# Fitting a nanobody to an ascorbate transporter's EIIB component

The surface this nanobody covers is made of a short, glycine-rich loop, the helix that follows it, and neighboring loops where methionine and leucine sit among asparagines and lysines. It belongs to the ascorbate-specific PTS system EIIB component from the Terrabacteria group, and the sequence used may be just one domain of that protein.

Target sequence: MLKVLVACGCGMGSSQLLKKNCSTVLKNLGVEHTVHHTSIDEAKSTAHDYDLIVVGENFVSHLKVKEGTIVVGLKNLMNKKELETKLKESGIV

Starting nanobody: DVQLVESGGGLVQPGGSLRLSCAASGRPVSDLNAGWFRQAPGKEREFVVAIDKDDDITDAVSLEGRFTISRDNAKNTVYLQINSLRPEDTAVYYCASWDPYDDEYYDLYEAQFYWGQGTLVTVSS

In silico complex, binder last:
């Protein structure tokens, strides 16, 4: 069971879409998961509780994670193909 | 550049149905993702439903499947069918469109969507 955090910089009402996109990609890769969404500011304090963090790539350096947590930075958070590719490259699958 | 114009809002009674239209220009909707959001008075804008360019649909779980998105590529138009309307569905409904492959949407993605002006749906007896 993979604990996943998706964080974005704007906090607008699209969090369900972002979580669903992420869940769709993970399901297609055969990964059992839970997905939460939060703001970048809250992610800085909660990222250590997760196995995988998905953020815009310019925010990757803003996060402090524990050893073993994988951070994926996306050029476009809405791009499911980019996410799939980067998850495969990360070795999580 | 994409321009979106919503229409079809109005006053409806609880239990009724309504179909909203989102006419697009500038780019074919077949090349883009599209979706509907809504904002009730005093609340943050929330996601309703989206359709990607491959016709994969994502809907908000809390809305119990009462909202159905469709696309007519020949008319370059996206639709929202709203069924079993309730007073809590009263909101301004916004059409949005975005390119999932644009490399410049990584930090302000919703501000960089193409947005319509909104159409008001009021559910009242």

Residues are numbered sequentially along each chain, without an antibody numbering scheme. All the structures and outcomes here are model predictions, and none has been checked by experiment.

At the start, the nanobody's framework residues F37, R45 and F47 meet the target's helix at G13, Q16 and L17. In CDR2, D52 and D56 form salt bridges with target K80, while the long CDR3 spreads across target S14, N58, F59 and K75 through N79. Each trial mutates the baseline, meaning the best nanobody so far, and is compared with it.

## CDR1 and the CDR3 loop

What happens with A34→M and P100→D? A34, in CDR1, has no steady target contact, while P100, in CDR3, hydrogen-bonds through its backbone to target N79. The pair is disfavored by the calculation and is dropped. No reliable pose emerges, so neither the new contacts nor the responsible mutation can be identified.

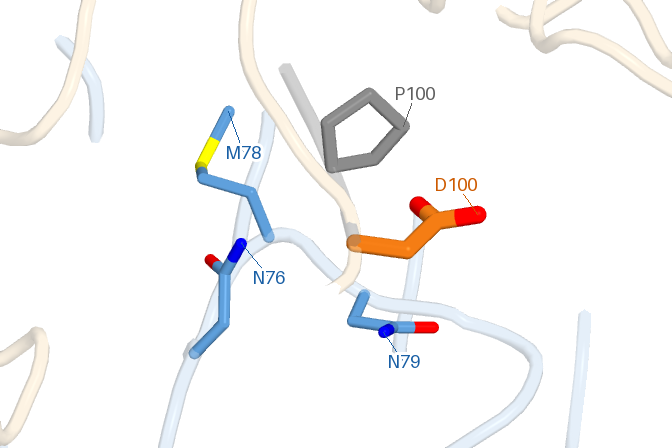
P100→D near target N76, M78 and N79, with the old side chain gray, the new one orange and target residues blue. These views use one predicted model apiece and draw its polar contacts as dashes; the text goes by what most predictions agree on, which may be fewer bonds.

Can N33→G and L108→G matter, when neither the CDR1 asparagine nor the CDR3 leucine steadily touches the target? The modelled interaction gets stronger, and both mutations enter the baseline. The glycines make no steady contact either, so contacts do not explain the gain. Removing side chains may let the loops settle more comfortably.

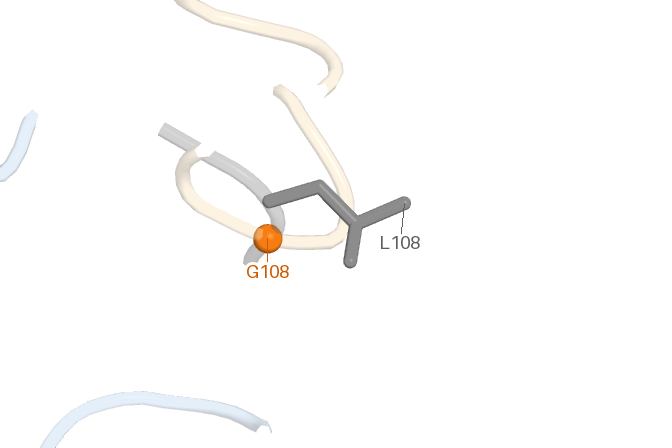
L108→G, with no target residue close enough to be drawn.

How does CDR3 respond to D107→Y and Y109→N? D107 only grazes target N58 and F59, whereas Y109 rests against target S14, L77 and M78. The predicted interaction is essentially unchanged, and the baseline stays. Y107 finds no steady partner, and N109 lies against target G9, suggesting that the original tyrosine's packing is replaceable in this pose.

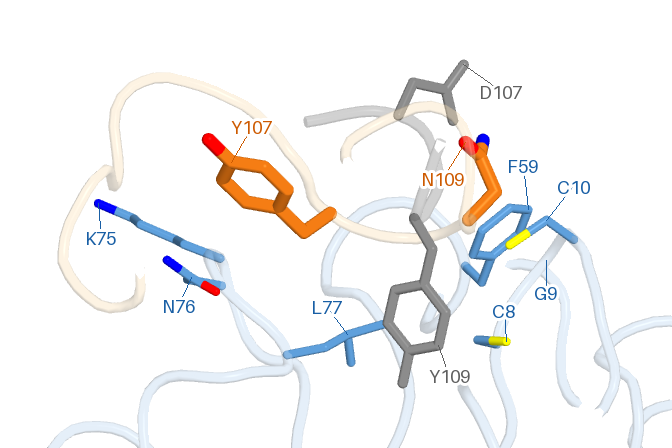
Y109→N and D107→Y near target C8, G9, C10, F59 and L77.

What if P100→D is paired with Y101→G? In this baseline, P100 brushes target N76, M78 and N79, and Y101 leans on N79. The variant is predicted to bind more tightly and becomes the baseline. In a shifted pose, D100 packs against target M78, and the G101 backbone hydrogen-bonds to N76 and N79. The nanobody's D54 also gains a salt bridge with target K81. Replacing a rigid proline and a bulky ring plausibly lets the backbone reach those asparagine residues, though the credit belongs to the pair.

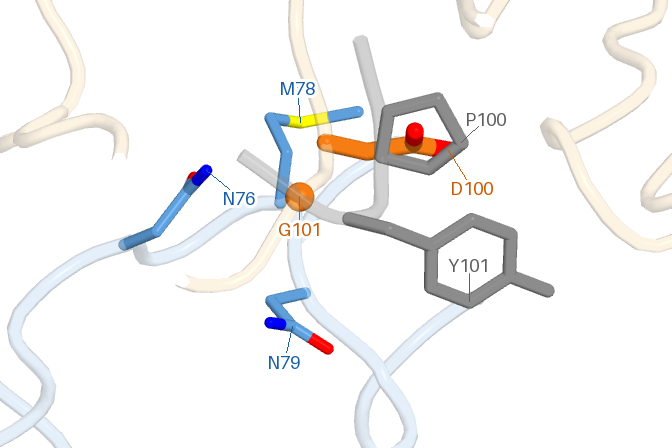
P100→D and Y101→G beside target N76, M78 and N79.

## Around the target's glycine-rich loop and helix

What do Y106→E and E110→D do? Y106 makes backbone hydrogen bonds with target K75 and L77 and packs along N76 to M78. E110 sits against target G11 and S14, hydrogen-bonding to the S14 backbone. The modelled interaction gets weaker, so neither is kept. The pose shifts, leaving E106 without a steady contact and D110 bonded to target G9 and L77. The nanobody's E104 ends up near target E57, and repulsion between these acids may add to the cost of losing the tyrosine's contacts.

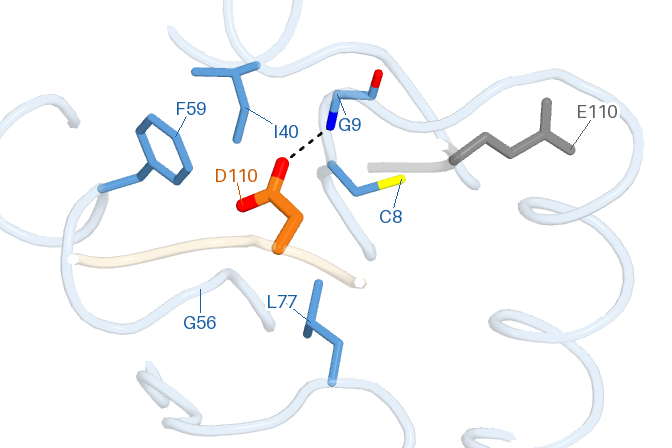
E110→D near target C8, G9, F59 and L77, with the old binder laid onto the new pose.

How about T58→V in CDR2 with D102→Y in CDR3? T58 contacts target L17 and K20, and D102 hydrogen-bonds to target N79 and, through its backbone, K75. This variant is predicted to bind more weakly and is set aside. It docks differently, with V58 against target K20 and Y102 among V25, K80, K81 and E84, hydrogen-bonded to N28. The ring's new contacts apparently do not make up for the arrangement that is lost.

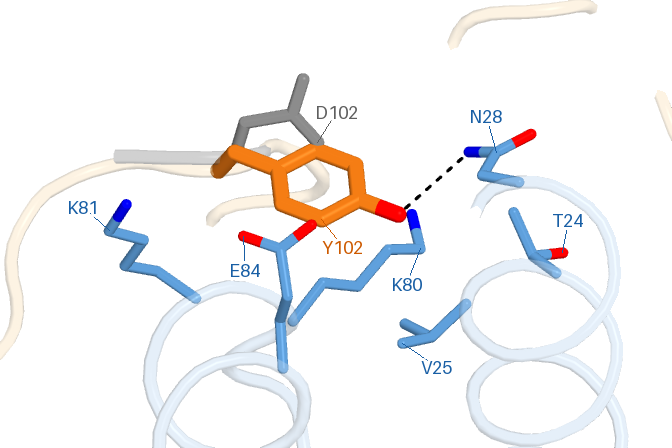
D102→Y near target V25, N28, K80, K81 and E84, with the old binder laid onto the new pose.

What follows from D103→N together with G108→L, which restores the original leucine? D103 just reaches target K75, and G108 skims the C8 to G11 loop, S14, L18 and L77. The calculation has no real preference, and the baseline stands. Neither new residue holds a steady contact as the pose shifts. Glycine at 108 thus seems dispensable in this setting.

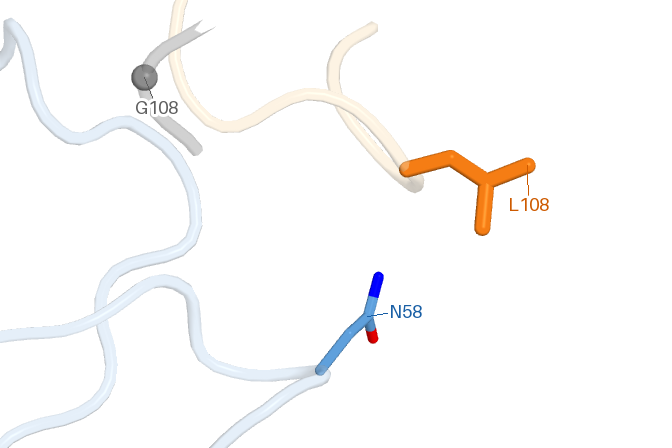
G108→L near target N58, with the old binder laid onto the new pose.

What comes of W98→V with Y109→N? W98 lies against target L17 and M78, and Y109 now touches target G9. The calculation strongly disfavors the variant, which is discarded. It yields no trustworthy pose. Since Y109→N was tolerated in an earlier combination, suspicion falls on position 98, where valine may be too small to span two hydrophobic target side chains.

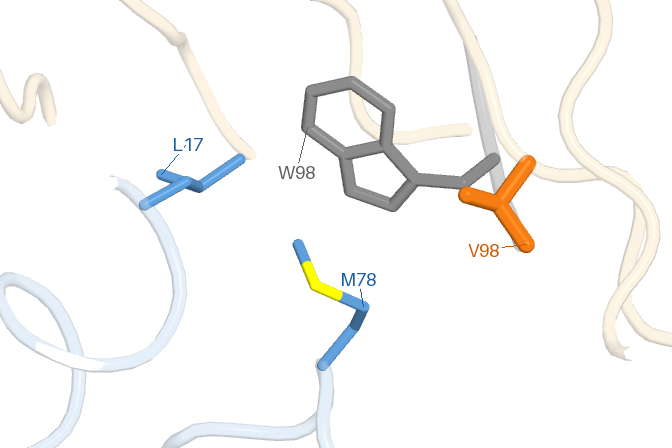
W98→V near target L17 and M78, with the variant laid onto the earlier design's pose.

What is the effect of E110→W and F113→V? E110 holds its hydrogen bond to the target's S14 backbone, and F113 covers target S14 and M78. The predicted interaction weakens, and the baseline is retained. W110 packs against target C10 and S14 without that bond, while V113 loses steady contact. Either loss could matter, as tryptophan cannot accept hydrogen bonds the way a carboxylate does and valine lacks phenylalanine's reach.

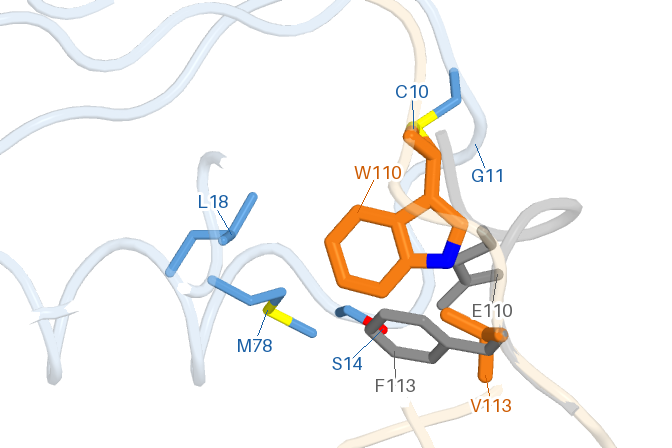
E110→W and F113→V near target C10, G11, S14 and M78, with the old binder laid onto the new pose.

## Along the target's K75 to M78 stretch

What happens when Y106→N and Y109→S replace two rings with small polar groups? Y106 runs along target K75 to M78, and Y109 rests on target G9. Predicted binding stays about level, so the baseline remains. N106 keeps only a contact with target N76, and S109 has no steady partner. The contacts do not explain why this costs so little, but neither ring looks essential here.

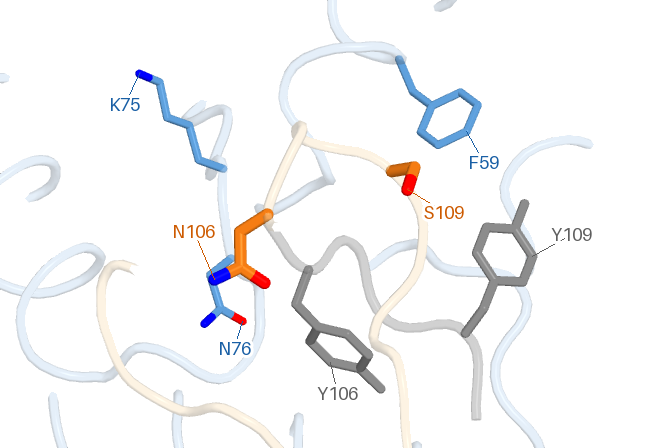
Y106→N and Y109→S near target F59, K75 and N76, with the old binder laid onto the new pose.

How does W98→Y fare alongside Y106→E? W98 spans target L17 and M78, and Y106 is bonded to the backbone of target K75 and L77. The combination is disfavored by the calculation and is not adopted. Y98 keeps both hydrophobic partners, but in the shifted pose E106 merely brushes target N58. Both variants with E106 have now lost ground, which casts suspicion on the glutamate without clearing the smaller ring at 98.

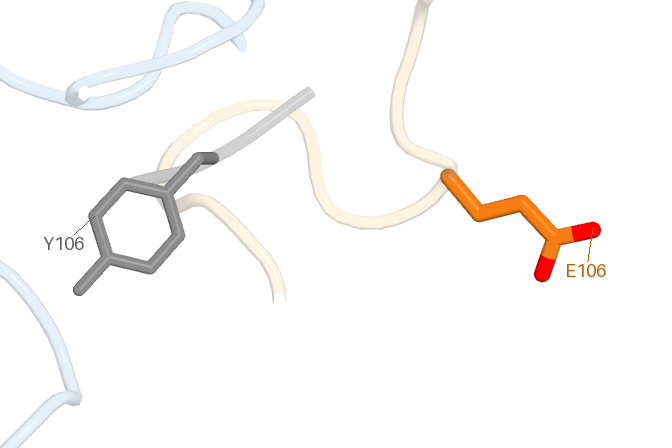
Y106→E, with the old binder laid onto the new pose and no target residue close enough to be drawn.

And Y106→P with Y109→W, again replacing the residues that touch target K75 to M78 and G9? The modelled interaction hardly changes, and the baseline carries on. The pose shifts so that P106 only grazes target N58 and K75, while W109 meets target C8 and C10. The nanobody's E104 gains a salt bridge with target K75, and its Y105 a backbone bond there, which may offset the losses.

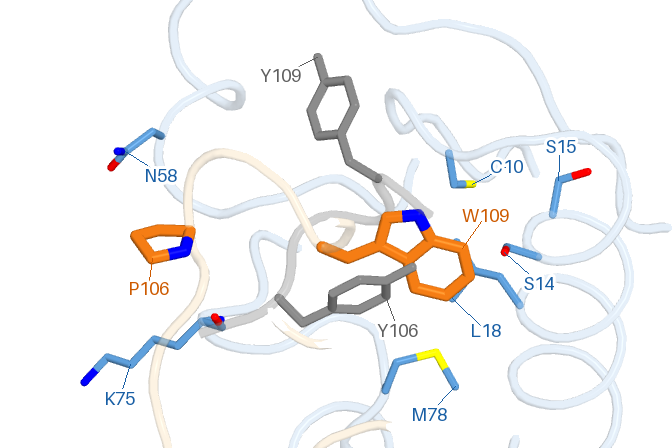
Y106→P and Y109→W near target C10, S14, N58 and K75, with the old binder laid onto the new pose.

What about Y106→D with A111→P? Y106 has its bonds to target K75 and L77, while A111 has no steady contact. The modelled interaction gets much stronger, and this becomes the baseline. D106 scarcely touches target K75, but P111 packs against target M78. The pose shifts, and Y109 now makes the backbone bonds to K75 and L77. Framework F37 gains contacts with target M12 and Q16, and R45 a backbone bond to Q16. Proline may brace CDR3 in a better-fitting shape, although the two mutations are never separated.

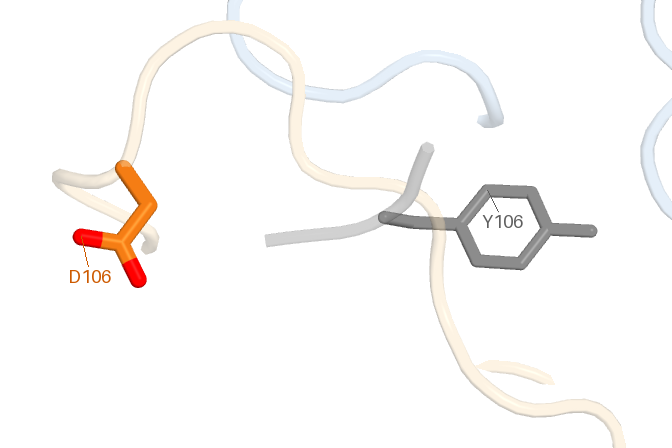
Y106→D, with the old binder laid onto the new pose and no target residue close enough to be drawn.

## CDR3 and the framework face

What do Y105→N and Y109→G bring? Y105 has no steady contact, whereas Y109 packs on target N76 alongside its backbone bonds to K75 and L77. Binding is predicted to be weaker, and the pair is dropped. N105 bonds to target K75 and N76, and G109 keeps the L77 bond. However, the pose shifts and the framework's F37 leaves target M12 and Q16, a loss the new bonds apparently cannot repay.

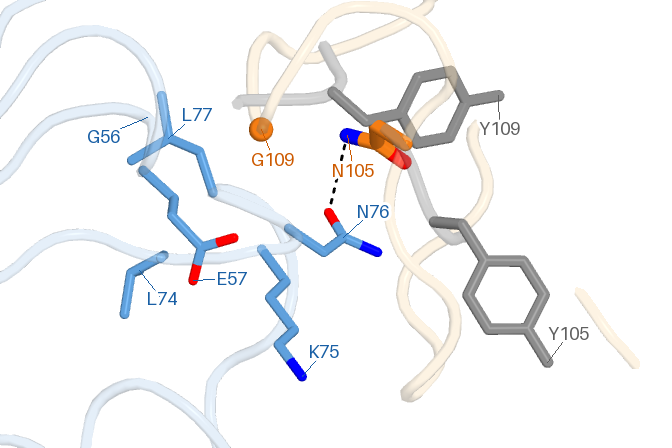
Y109→G and Y105→N near target L74, K75, N76 and L77.

Does Y109→G behave differently with D102→Y? Here D102 hydrogen-bonds to target N79, and Y109 holds target K75 to L77. The calculation again favors the baseline. Y102 only grazes N79, G109 only grazes target N58, and the nanobody's F37 loses the same two contacts. Giving up hydrogen bonds at both mutated positions is a plausible cause.

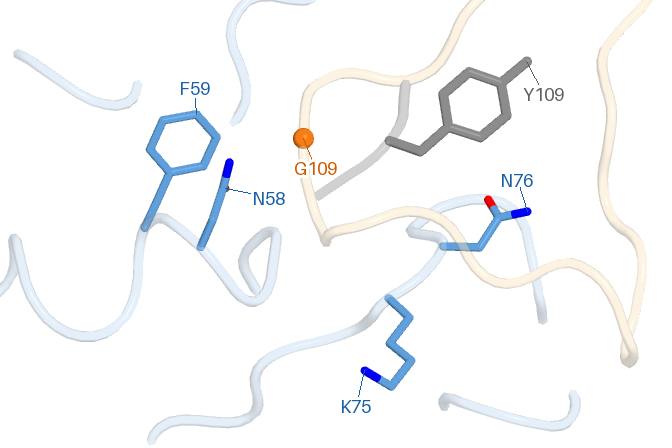
Y109→G near target N58, F59, K75 and N76.

What if D102→Y comes with A34→M instead? D102 has its bond to target N79, and A34 still has no steady contact. This variant is predicted to bind far more weakly and is rejected. Y102 packs against target K75, N79 and E82 without the hydrogen bond, and M34 makes no steady contact. Both trials containing A34→M fare poorly, so its bulk may disturb the nanobody's own packing, though it is never tried alone.

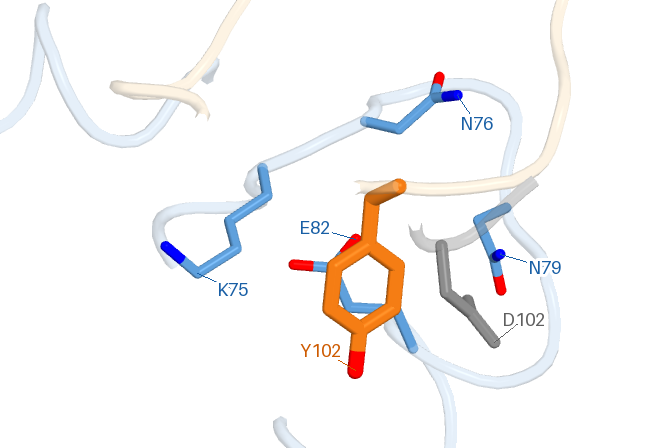
D102→Y beside target K75, N76, N79 and E82.

How do D54→Q and E110→L play out? D54, in CDR2, only brushes target K81. E110 nestles against target C8, G9, S14 and L77, hydrogen-bonding to S14 and the backbone of G9 and G11. The modelled interaction gets much weaker, so the baseline holds. Q54 has no steady contact, and L110 simply packs on target C10 and M78. Backbone NH groups in a glycine-rich loop can cradle a carboxylate, and leucine's inability to accept their bonds is the likelier explanation.

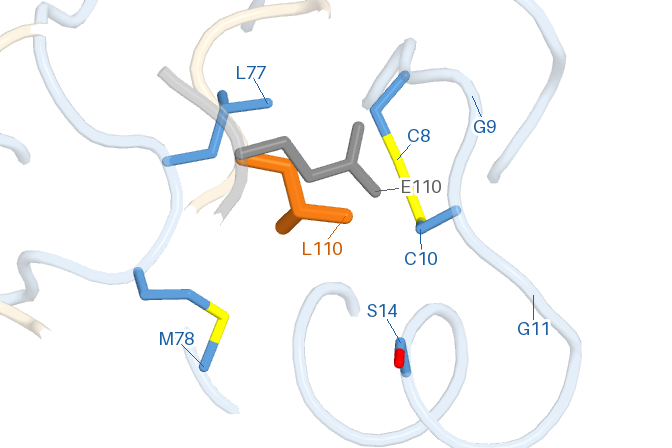
E110→L near target C8, G9, C10, G11, S14 and M78.

What results from D106→E with Y109→G? D106 lightly touches target K75, while Y109 bonds to K75 and L77 and packs on N76. The pair is disfavored by the calculation and left behind. E106 has no steady contact. G109 keeps both backbone bonds, yet the pose shifts and the nanobody's F37 comes off target M12 and Q16. Those bonds alone seem insufficient, and the tyrosine ring may help position the loop.

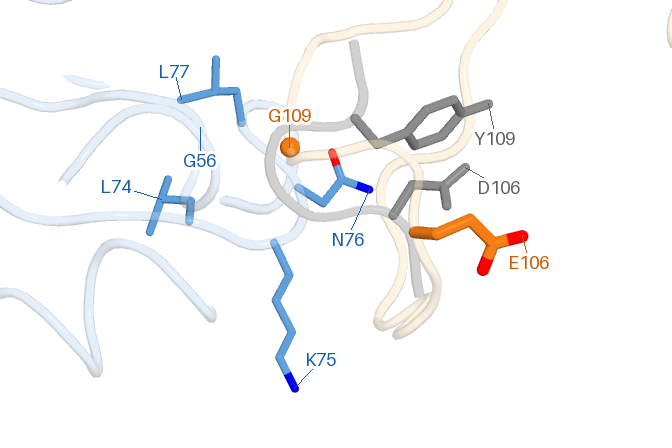
Y109→G and D106→E near target L74, K75, N76 and L77.

Where do Y109→L and F113→N lead? Y109 grips target K75 to L77, and F113 covers target G13, S14, L17 and M78. Predicted binding becomes much weaker, and neither mutation is kept. In a shifted pose, L109 has no steady contact, while N113 hydrogen-bonds to target N76 and touches M78. A small amide is probably a poor cover for this largely nonpolar patch, and the lost bonds at 109 may compound the problem.

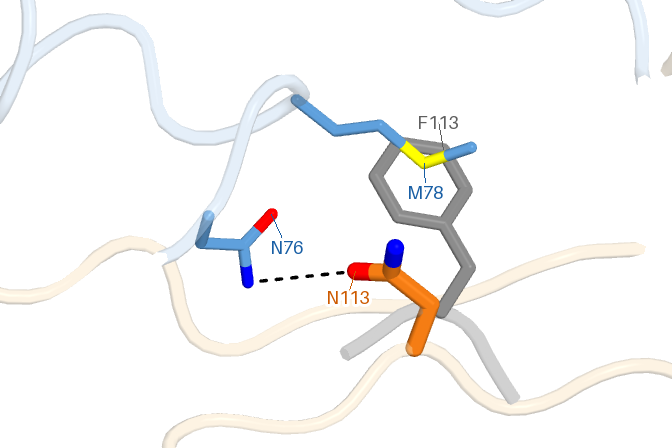
F113→N near target N76 and M78, with the old binder laid onto the new pose.

## The whole interface

The best design carries N33→G, P100→D, Y101→G, Y106→D, L108→G and A111→P. It is predicted to bind much more tightly than the starting nanobody, with a confidently modelled interface.

Final nanobody: DVQLVESGGGLVQPGGSLRLSCAASGRPVSDLGAGWFRQAPGKEREFVVAIDKDDDITDAVSLEGRFTISRDNAKNTVYLQINSLRPEDTAVYYCASWDDGDDEYDDGYEPQFYWGQGTLVTVSS

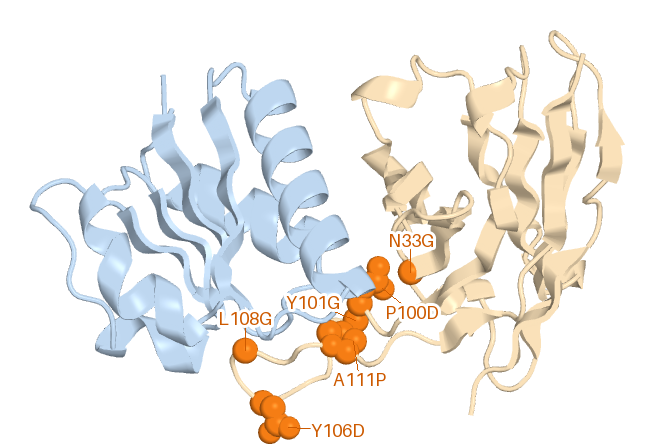
The final complex, with the target pale blue, the binder pale orange and the side chains that differ from the start shown as orange spheres.

Because mutations come in pairs, preferences at single positions remain inferences. The predictions favor hydrophobic cover for the target's L17 and M78, supplied by the nanobody's W98 and F113, with P111 also against M78. They favor glutamate at 110, whose carboxylate suits the target's glycine-rich loop and S14. Framework F37, R45, F47 and W115 extend the interface along the target's helix.

The target's L74 to N79 stretch calls mainly for hydrogen bonds, from the nanobody's backbone at 99 to 101, 108 and 109, and from D102. The favored loop has glycine at 101 and aspartate at 106, and in its final pose it prefers tyrosine at 109, a position that was more forgiving earlier.

The calculations argue against small side chains at 98 or 113, replacing E110, methionine at 34, tyrosine at 102, glutamate at 106 and glycine at 109. They also favor preserving the framework's fit, since every variant of the final design loses the contacts of its F37 with target M12 and Q16, and every one is predicted to bind more weakly.